The target is the Cdc6 C-terminal domain-containing protein from Candidatus Lokiarchaeota archaeon.

Target sequence: MPLQAQLTLLAIYLMSKYSNENFITSGDIYDIHLELTKKLTGVKELTKRRISDYINELTLAGIITANTRSMGHYGRTKIITLDVDIKLIERTLSQIKRFKMSDILNHKPIILQNNKVKVRNNVFKKLL

Starting nanobody, with both chains numbered sequentially: QVQLVESGGGLVQPGGSLRLSCAASRSISRAYYMGWYRQAPGKERESVASHITRRPPKYADSVKGRFTISRDNAKNTVYLQMNSLKPEDTAVYYCTTASVSEPEPSWGQGTQVTVSS

Predicted structure:
């Protein structure tokens, strides 16, 4: 499995591990990819198209289900759910030798930060 | 199957404000998508405001800065705040949502907004 496919799988893993929700969007995966490019040395930033191609490869491998949906002004977005046990994914990722995976597997995605969520909730409450 | 009921439409003068509500029959806390569309007489239905969970909302260019989509999960309600209304905003407004368990978008019956000049 190419490094960038492994990092796409890592983004899916981290989102599944730390999110309270039963879905992941292709936008989530892209944002975590950007986080990882800043955290990991020598990792090139991919386009959204290349990330989508790796999502398709993981779908064909039976690891995920990815359904494309039209989302108004967002255009077409993939909605992703896991088809395998998250522990299998964790074991696969733990075999990556290029990075210290014990730290990286515990990276909490920035898109799940409570501070940003709290600010948005306060704004919505004021508008309601 | 979720059911959606829009309300809050009516007759308003240009420059006025309205807040549309969309009551859902089931919890919307697991909806990954919510949206507002509108259809004017003789025109195609168009997307006005869209929101995917964890993303910034997106708006049609014609309503940016004037309209705000939001939701209150405790009330199972989606909102559209419409400010600085114009005659060209006259339309029937429809709410929609989607979730993993109901991935096909559900649609309400619509609420009429009329901006008279």
């Amino acid at each position: 499995m190419p490094l960038q496919a492994q990092l796409t799988l890592l983004a899916i893993y981290l989102m599944s591990k730390y999110s309270n929700e039963n879905f992941i969007t292709s936008g989530d995966i892209y944002d975590i990819h950007l986080e990882l490019t800043k955290k990991l040395t020598g990792v090139k930033e991919l386009t959204k198209r290349r990330i989508s191609d790796y999502i398709n490869e993981l779908t064909l491998a039976g690891i995920i289900t990815a359904n494309t949906r039209s989302m108004g002004h967002y255009g077409r977005t993939k909605i992703i759910t896991l088809d395998v046990d998250i522990k299998l994914i964790e074991r696969t990722l733990s075999q990556i030798k290029r990075f210290k995976m014990s730290d990286i597997l515990n990276h909490k995605p920035i898109i799940l930060q409570n501070n940003k969520v709290k600010v948005r909730n306060n704004v919505f409450k004021k508008l309601l | 199957q979720v059911q959606l009921v829009e309300s809050g439409g009516g007759l308003v003068q240009p420059g006025g404000s309205l807040r549309l509500s969309c009551a859902a029959s089931r919890s919307i806390s697991r909806a990954y998508y919510m949206g507002w569309y509108r259809q004017a007489p003789g025109k195609e239905r168009e997307s006005v405001a869209s929101h995917i969970t964890r993303r910034p909302p997106k708006y049609a260019d014609s309503v940016k800065g004037r309209f705000t989509i939001s939701r209150d999960n405790a009330k199972n309600t989606v909102y559209l705040q419409m400010n600085s209304l114009k005659p060209e905003d006259t339309a029937v407004y429809y709410c929609t949502t989607a979730s993993v368990s109901e991935p096909e978008p559900s649609w309400g019956q619509g609420t009429q907004v009329t901006v008279s000049s």

Every structure and every outcome described here is computed, not measured; the verdicts reflect how good each interface is predicted to be, and no experiment stands behind them.

Step 1 combines I52->Y/K58->H/V100->N, two substitutions in CDR2 and one in CDR3. Together they are expected to reduce affinity greatly, and the current lead remains the starting design. There, I52 lies against the target's M71, Y74 and T77 and its backbone H-bonds to Y74; K58 covers H73 and Y74, and V100 rests on N22 and F23. The variant cannot be placed reliably, so its new contacts are unknown. Tyrosine may be too bulky for the space I52 fills, but the three changes are not separated.

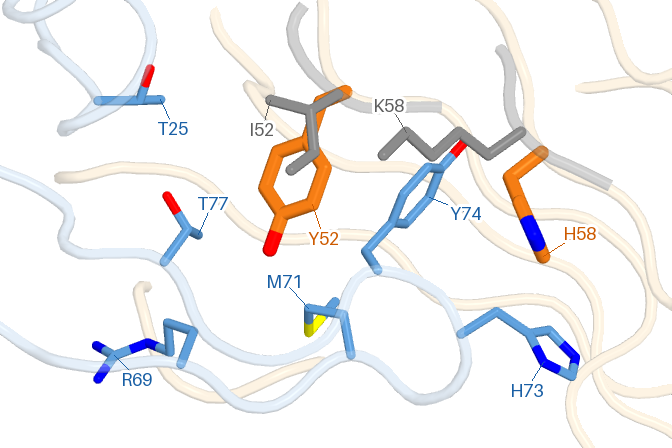
Close-up of I52->Y and K58->H, with the old side chains in gray, the new ones in orange and the target's T25, R69, M71, H73, Y74 and T77 in blue. Here and below, any dashes link polar atoms that lie close in one sampled model; only those that persist from model to model count as bonds in the text.

Step 2 makes three CDR2 substitutions, H51->L/R55->Y/Y59->R. The modelled interaction gets much weaker, and the current lead does not change. Of the three original residues, R55 does the most: its side chain H-bonds to the backbone of G27, lies against G27 and Y74, and forms a salt bridge with D31. H51 only grazes Y74, and Y59 only grazes H73. With no dependable placement for the variant, the loss cannot be assigned to any one of them.

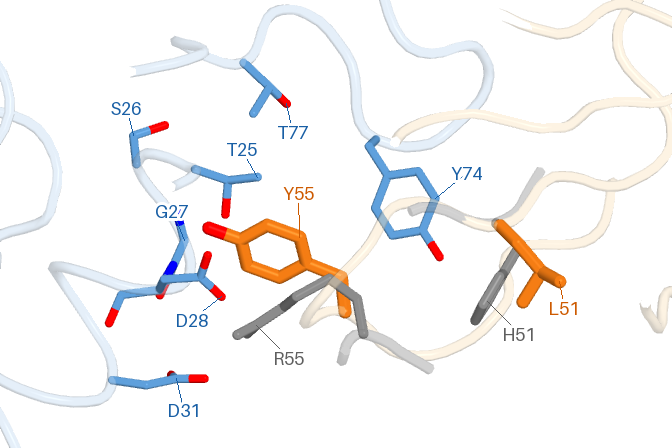
Close-up of R55->Y and H51->L, the variant laid onto the earlier design's pose, with the target's T25, S26, G27, D28, D31, Y74 and T77.

Step 3 tests one CDR2 substitution alone, I52->T. The result is a large predicted loss, so I52 stays in the current lead. Isoleucine offers a greasy side chain to M71, Y74 and T77, while its backbone H-bonds to Y74. Threonine is smaller and more polar, and probably gives up some of that hydrophobic contact. The model settles on no trustworthy arrangement for T52, so what replaces the old contacts cannot be read.

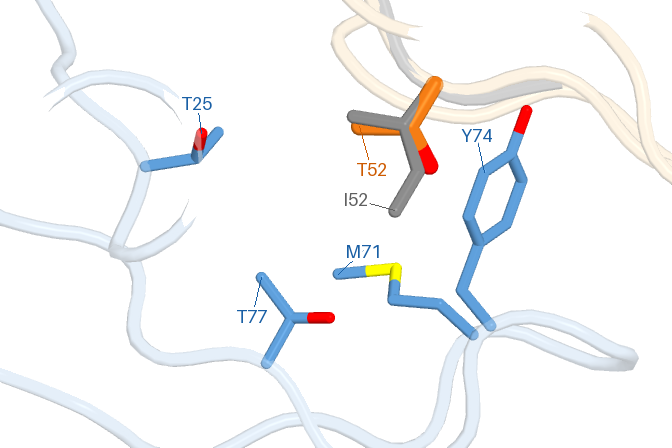
Close-up of I52->T, the variant laid onto the earlier design's pose, with the target's T25, M71, Y74 and T77.

Step 4 joins two CDR1 substitutions to one in CDR2: Y32->R/Y33->L/P57->I. The set is expected to reduce affinity by a wide margin and is not carried forward. In the current lead, Y32 sits on the target's F23, M71 and I79, Y33 sits on M71, and P57 makes only slight contact with Y74. The new side chains have no reliable modelled positions, and the contacts do not show which change does the harm.

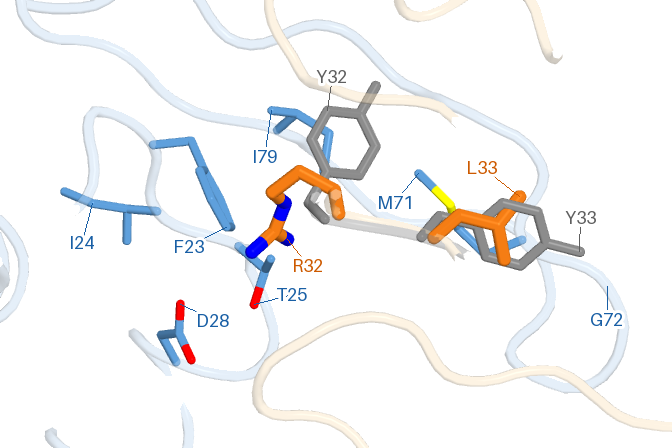
Close-up of Y32->R and Y33->L, the variant laid onto the earlier design's pose, with the target's F23, I24, T25, D28, M71, G72 and I79.

Step 5 returns to CDR2 with a single substitution, R55->H. This one is a predicted gain, and H55 enters the current lead. Arginine's salt bridge with D31 and its contact with Y74 disappear. Histidine still touches G27, and its side chain now H-bonds to D28, both to the backbone and to the side chain. Nearby, the binder's R54 also comes to rest on F23. The new polar contacts with D28 may more than repay the lost charge pair.

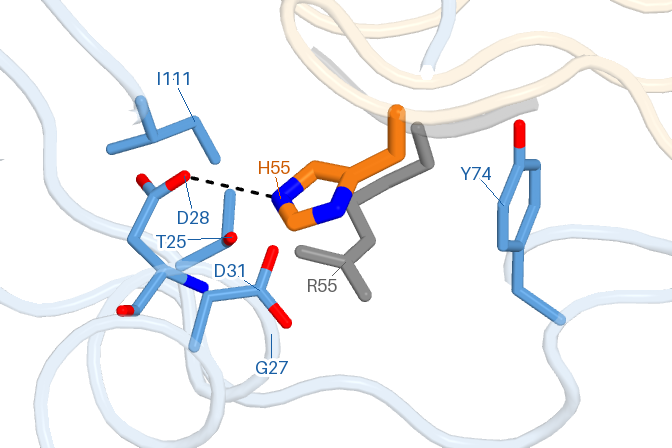
Close-up of R55->H, with the target's T25, G27, D28, D31, Y74 and I111.

Step 6 spreads Y32->R/S50->W/P103->I over all three CDRs. The modelled interaction becomes far weaker, and the current lead is kept. Before the change, Y32 covers F23, M71 and I79; S50 H-bonds through its side chain to the backbone of H73 and touches Y74; P103 lightly meets R69. No new contacts can be read with confidence. Tryptophan's bulk may not suit the place of a small serine, though the other two changes could share the blame.

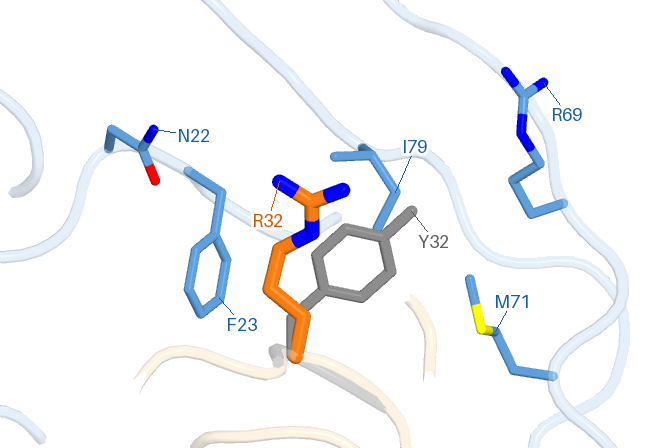
Close-up of Y32->R, the variant laid onto the earlier design's pose, with the target's N22, F23, R69, M71 and I79.

Step 7 makes one CDR3 substitution, P103->R. It is expected to reduce affinity, plainly rather than drastically, and P103 is retained. Both the old proline and the new arginine make only marginal contact with the target's R69. Since the contacts hardly differ, they explain little; one possibility is that a second positive charge near R69 is unwelcome.

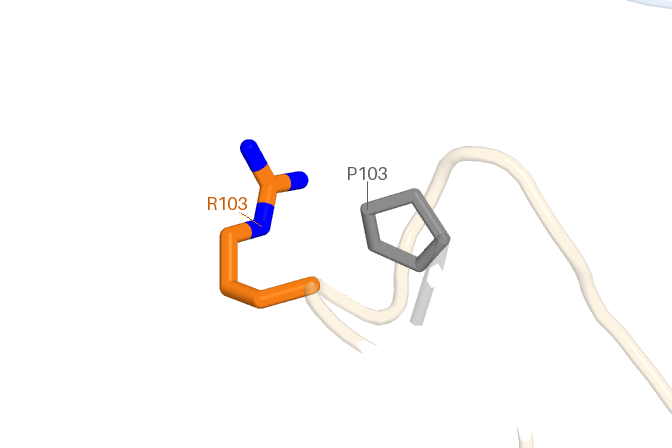
Close-up of P103->R, the old binder laid onto the new pose, with no target residue close enough to be drawn.

Step 8 changes CDR1 twice and CDR3 once, with R30->I/Y32->G/V100->Q. The combination is a predicted gain, and all three substitutions join H55 in the current lead. I30 has no steady contact with the target, and G32 merely brushes F23, where Y32 had covered F23, M71 and I79. Q100 keeps V100's contact with N22 and F23 and adds side-chain H-bonds to T81 and to the backbone of F23, I24 and I80. Elsewhere, Y33 H-bonds to the backbone of G72, T53 to E21, and E104 pairs with R69. Glutamine's polar amide can form H-bonds that valine's side chain cannot, a likely benefit, but the three changes are not tested apart.

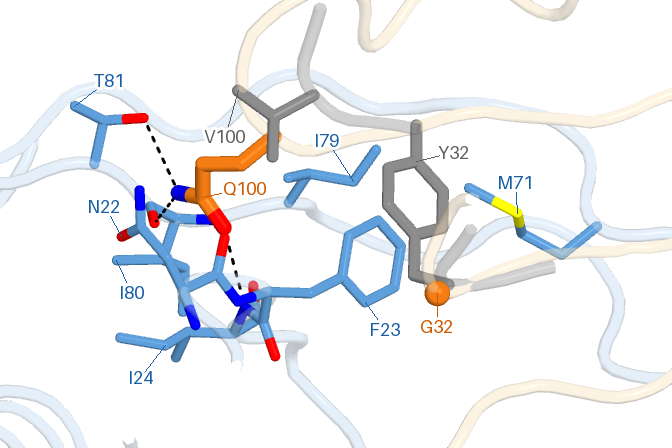
Close-up of V100->Q and Y32->G, with the target's N22, F23, I24, M71, I79, I80 and T81.

Step 9 substitutes P105->N near the end of CDR3. The modelled interaction gets stronger, and N105 is carried forward. P105 only skims R69 and S70, whereas the side chain of N105 H-bonds to the backbone of S70. The backbones of S99 and E102 also gain H-bonds to R69. In exchange, Q100 loses its H-bonds to I24, I80 and T81 but settles against I79. Asparagine's amide, able to H-bond where proline's side chain cannot, probably helps.

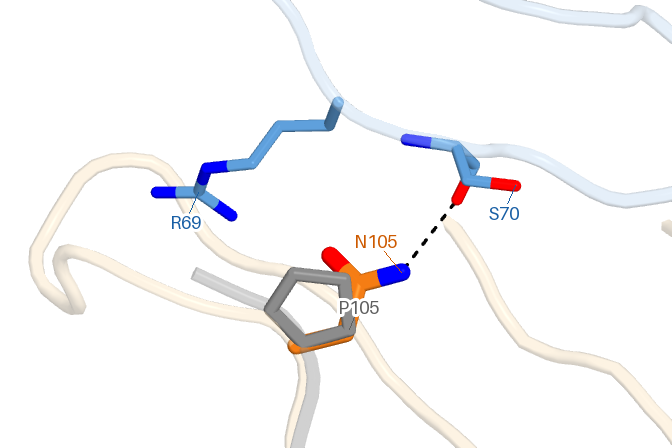
Close-up of P105->N, with the target's R69 and S70.

Step 10 trims a CDR2 side chain with R54->A. The outcome is a large predicted loss, and R54 remains. In the current lead, R54 forms salt bridges with the target's E21 and D28, lies against M15 and L112, and H-bonds through its side chain to the backbone of F23. A54 has only faint contact with I111, K116 and V117, and the whole binder shifts. Alanine is short and uncharged, so it cannot pair with the two acids, which likely accounts for much of the loss.

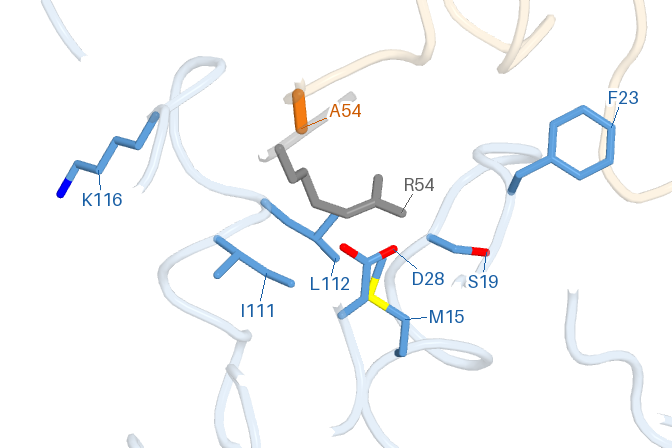
Close-up of R54->A, with the target's M15, S19, F23, D28, I111, L112 and K116.

Step 11 exchanges one aromatic residue for another in CDR2, Y59->W. Predicted affinity is essentially level, and the current lead keeps Y59. Both side chains stay at the margin, just reaching H73. Small changes appear elsewhere, as S47 H-bonds to H73 and Q100 to the backbone of I80, without a visible payoff. A swap between similar rings at the edge of the interface may simply matter little.

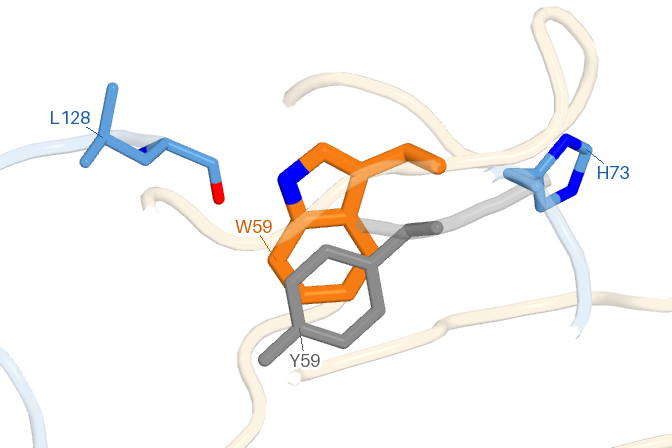
Close-up of Y59->W, with the target's H73 and L128.

Step 12 introduces S50->P/I52->E/P103->N, two substitutions in CDR2 and one in CDR3. They are expected to reduce affinity heavily, and none is kept. S50 touches G72 and Y74 and H-bonds through its side chain to the backbone of H73; I52 lies on M71 and Y74, with a backbone H-bond to Y74; the backbone of P103 H-bonds to R69. The variant's own contacts remain unresolved. Glutamate's charge probably sits poorly against M71, although the trio is not separated.

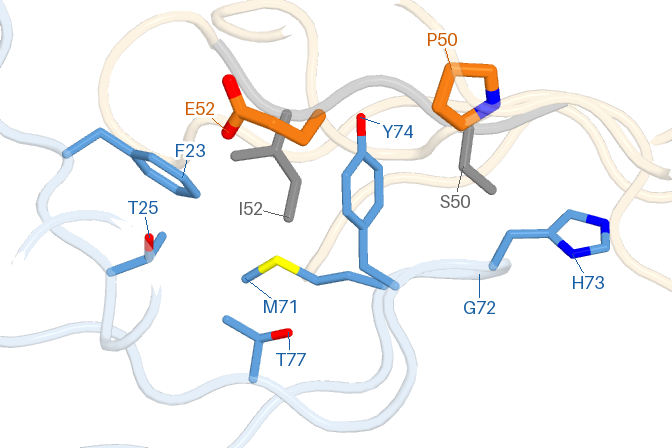
Close-up of I52->E and S50->P, the variant laid onto the earlier design's pose, with the target's F23, T25, M71, G72, H73, Y74 and T77.

Step 13 alters CDR2 at three points, S50->N/R54->W/Y59->H. A large predicted loss follows, leaving the current lead as it was. S50 holds the backbone of H73, R54 holds E21 and D28, and Y59 is peripheral. The new side chains cannot be positioned with any certainty. Tryptophan has size but no charge to offer the two acids, a plausible part of the problem, which the other changes may add to.

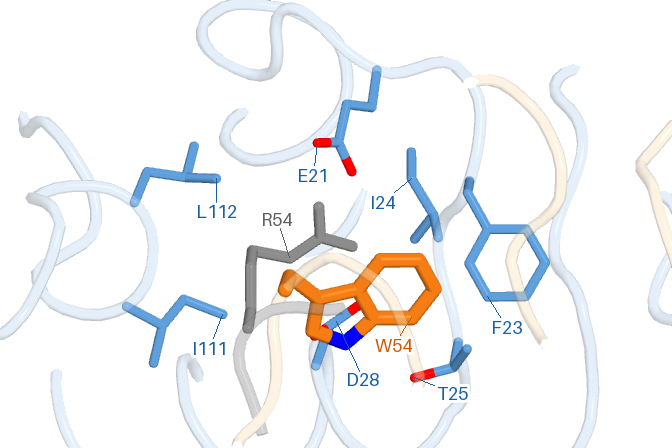
Close-up of R54->W, the variant laid onto the earlier design's pose, with the target's E21, F23, I24, T25, D28, I111 and L112.

Step 14 pairs a CDR1 substitution with two in CDR2: G32->R/I52->L/Y59->W. The set is expected to enhance affinity, and all three enter the current lead. R32 forms salt bridges with E21 and D28, touches E21 and F23, and makes a backbone H-bond to N22. L52 keeps the backbone H-bond and the contact with Y74 but leaves M71, while W59 stays peripheral. The binder shifts, bringing I30 onto N20 and costing R54 its contact with M15. Arginine's positive charge suits the acidic pair, a likely contribution, though R32 and L52 are never tried separately here.

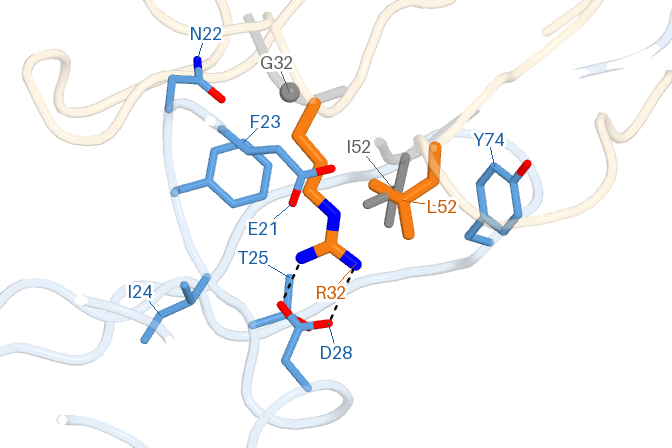
Close-up of I52->L and G32->R, with the target's E21, N22, F23, I24, T25, D28 and Y74.

Step 15 applies L52->E/R54->L in CDR2 and S99->E in CDR3. The modelled interaction weakens severely, so the current lead stands. L52 lies on Y74 and H-bonds to it through its backbone, R54 pairs with E21 and D28 and touches L112, and S99 has light contact with N22, R69 and I79. The replacements have no dependable modelled contacts. Leucine at 54 cannot answer the two acids, which may explain part of the loss.

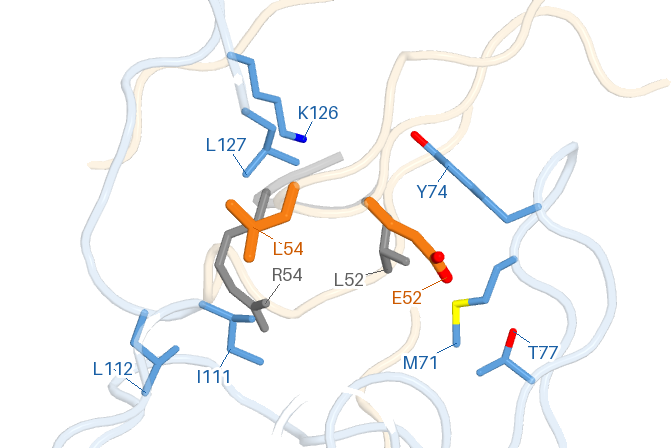
Close-up of R54->L and L52->E, the variant laid onto the earlier design's pose, with the target's M71, Y74, T77, I111, L112, K126 and L127.

Step 16 substitutes M34->T in CDR1. It brings a plain predicted loss, and M34 stays. Neither residue has a steady contact with the target. Y33 and L52 both move onto F23, while Q100 loses its contact with T81. These shifts do not explain the result; the effect may be indirect, through the binder's own packing.

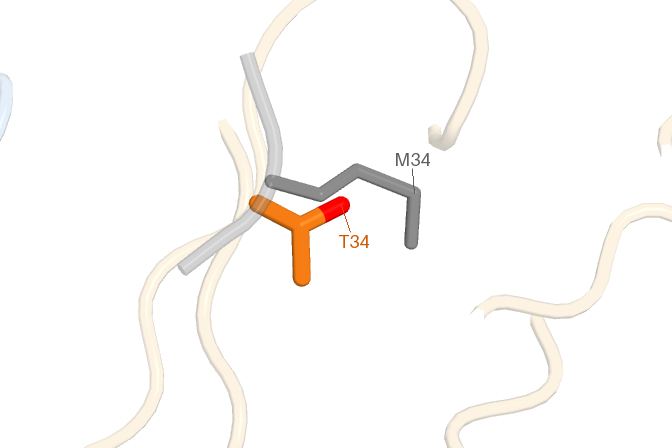
Close-up of M34->T, with no target residue close enough to be drawn.

The overall best design is therefore the lead from step 14, which differs from the start by R30->I/Y32->R/I52->L/R55->H/Y59->W/V100->Q/P105->N. Its predicted gain over the starting nanobody is large.

Best design: QVQLVESGGGLVQPGGSLRLSCAASRSISIARYMGWYRQAPGKERESVASHLTRHPPKWADSVKGRFTISRDNAKNTVYLQMNSLKPEDTAVYYCTTASQSEPENSWGQGTQVTVSS

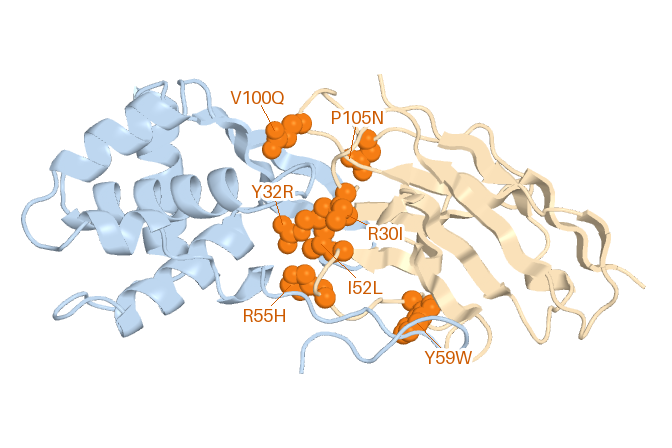
The whole final complex, with the target in pale blue, the binder in pale orange and the side chains that differ from the start as orange spheres.

The predictions favor a binder that answers the target's acidic pair, E21 and D28, with positive charge. R54 is the clearest case: alanine alone is costly there, and tryptophan and leucine fail in company. R32 appears to reinforce it in the final design, but arginine at 32 also features in two failed combinations, so its value may depend on its surroundings.

Beside Y74, position 52 wants a medium-sized hydrophobic side chain. Isoleucine and leucine both serve; threonine alone is costly, and tyrosine and glutamate appear only in losing sets. At 55, histidine is favored over arginine on its own evidence, even though its contacts differ in the final model, where it lies on Y74. S50 is best left small and polar, since tryptophan, proline and asparagine all sit in failed combinations.

Along the target's strands, the binder should keep its backbone within H-bonding reach: S47 and A60 to H73, L52 and P56 to Y74, E102 and P103 to R69. In CDR3, N105 is a supported choice for reaching the backbone of S70, while Q100 looks useful but arrived with other changes. Arginine at 103, near R69, is better avoided. Position 59 tolerates either tyrosine or tryptophan, and M34 deserves to be kept although it has no steady contact with the target.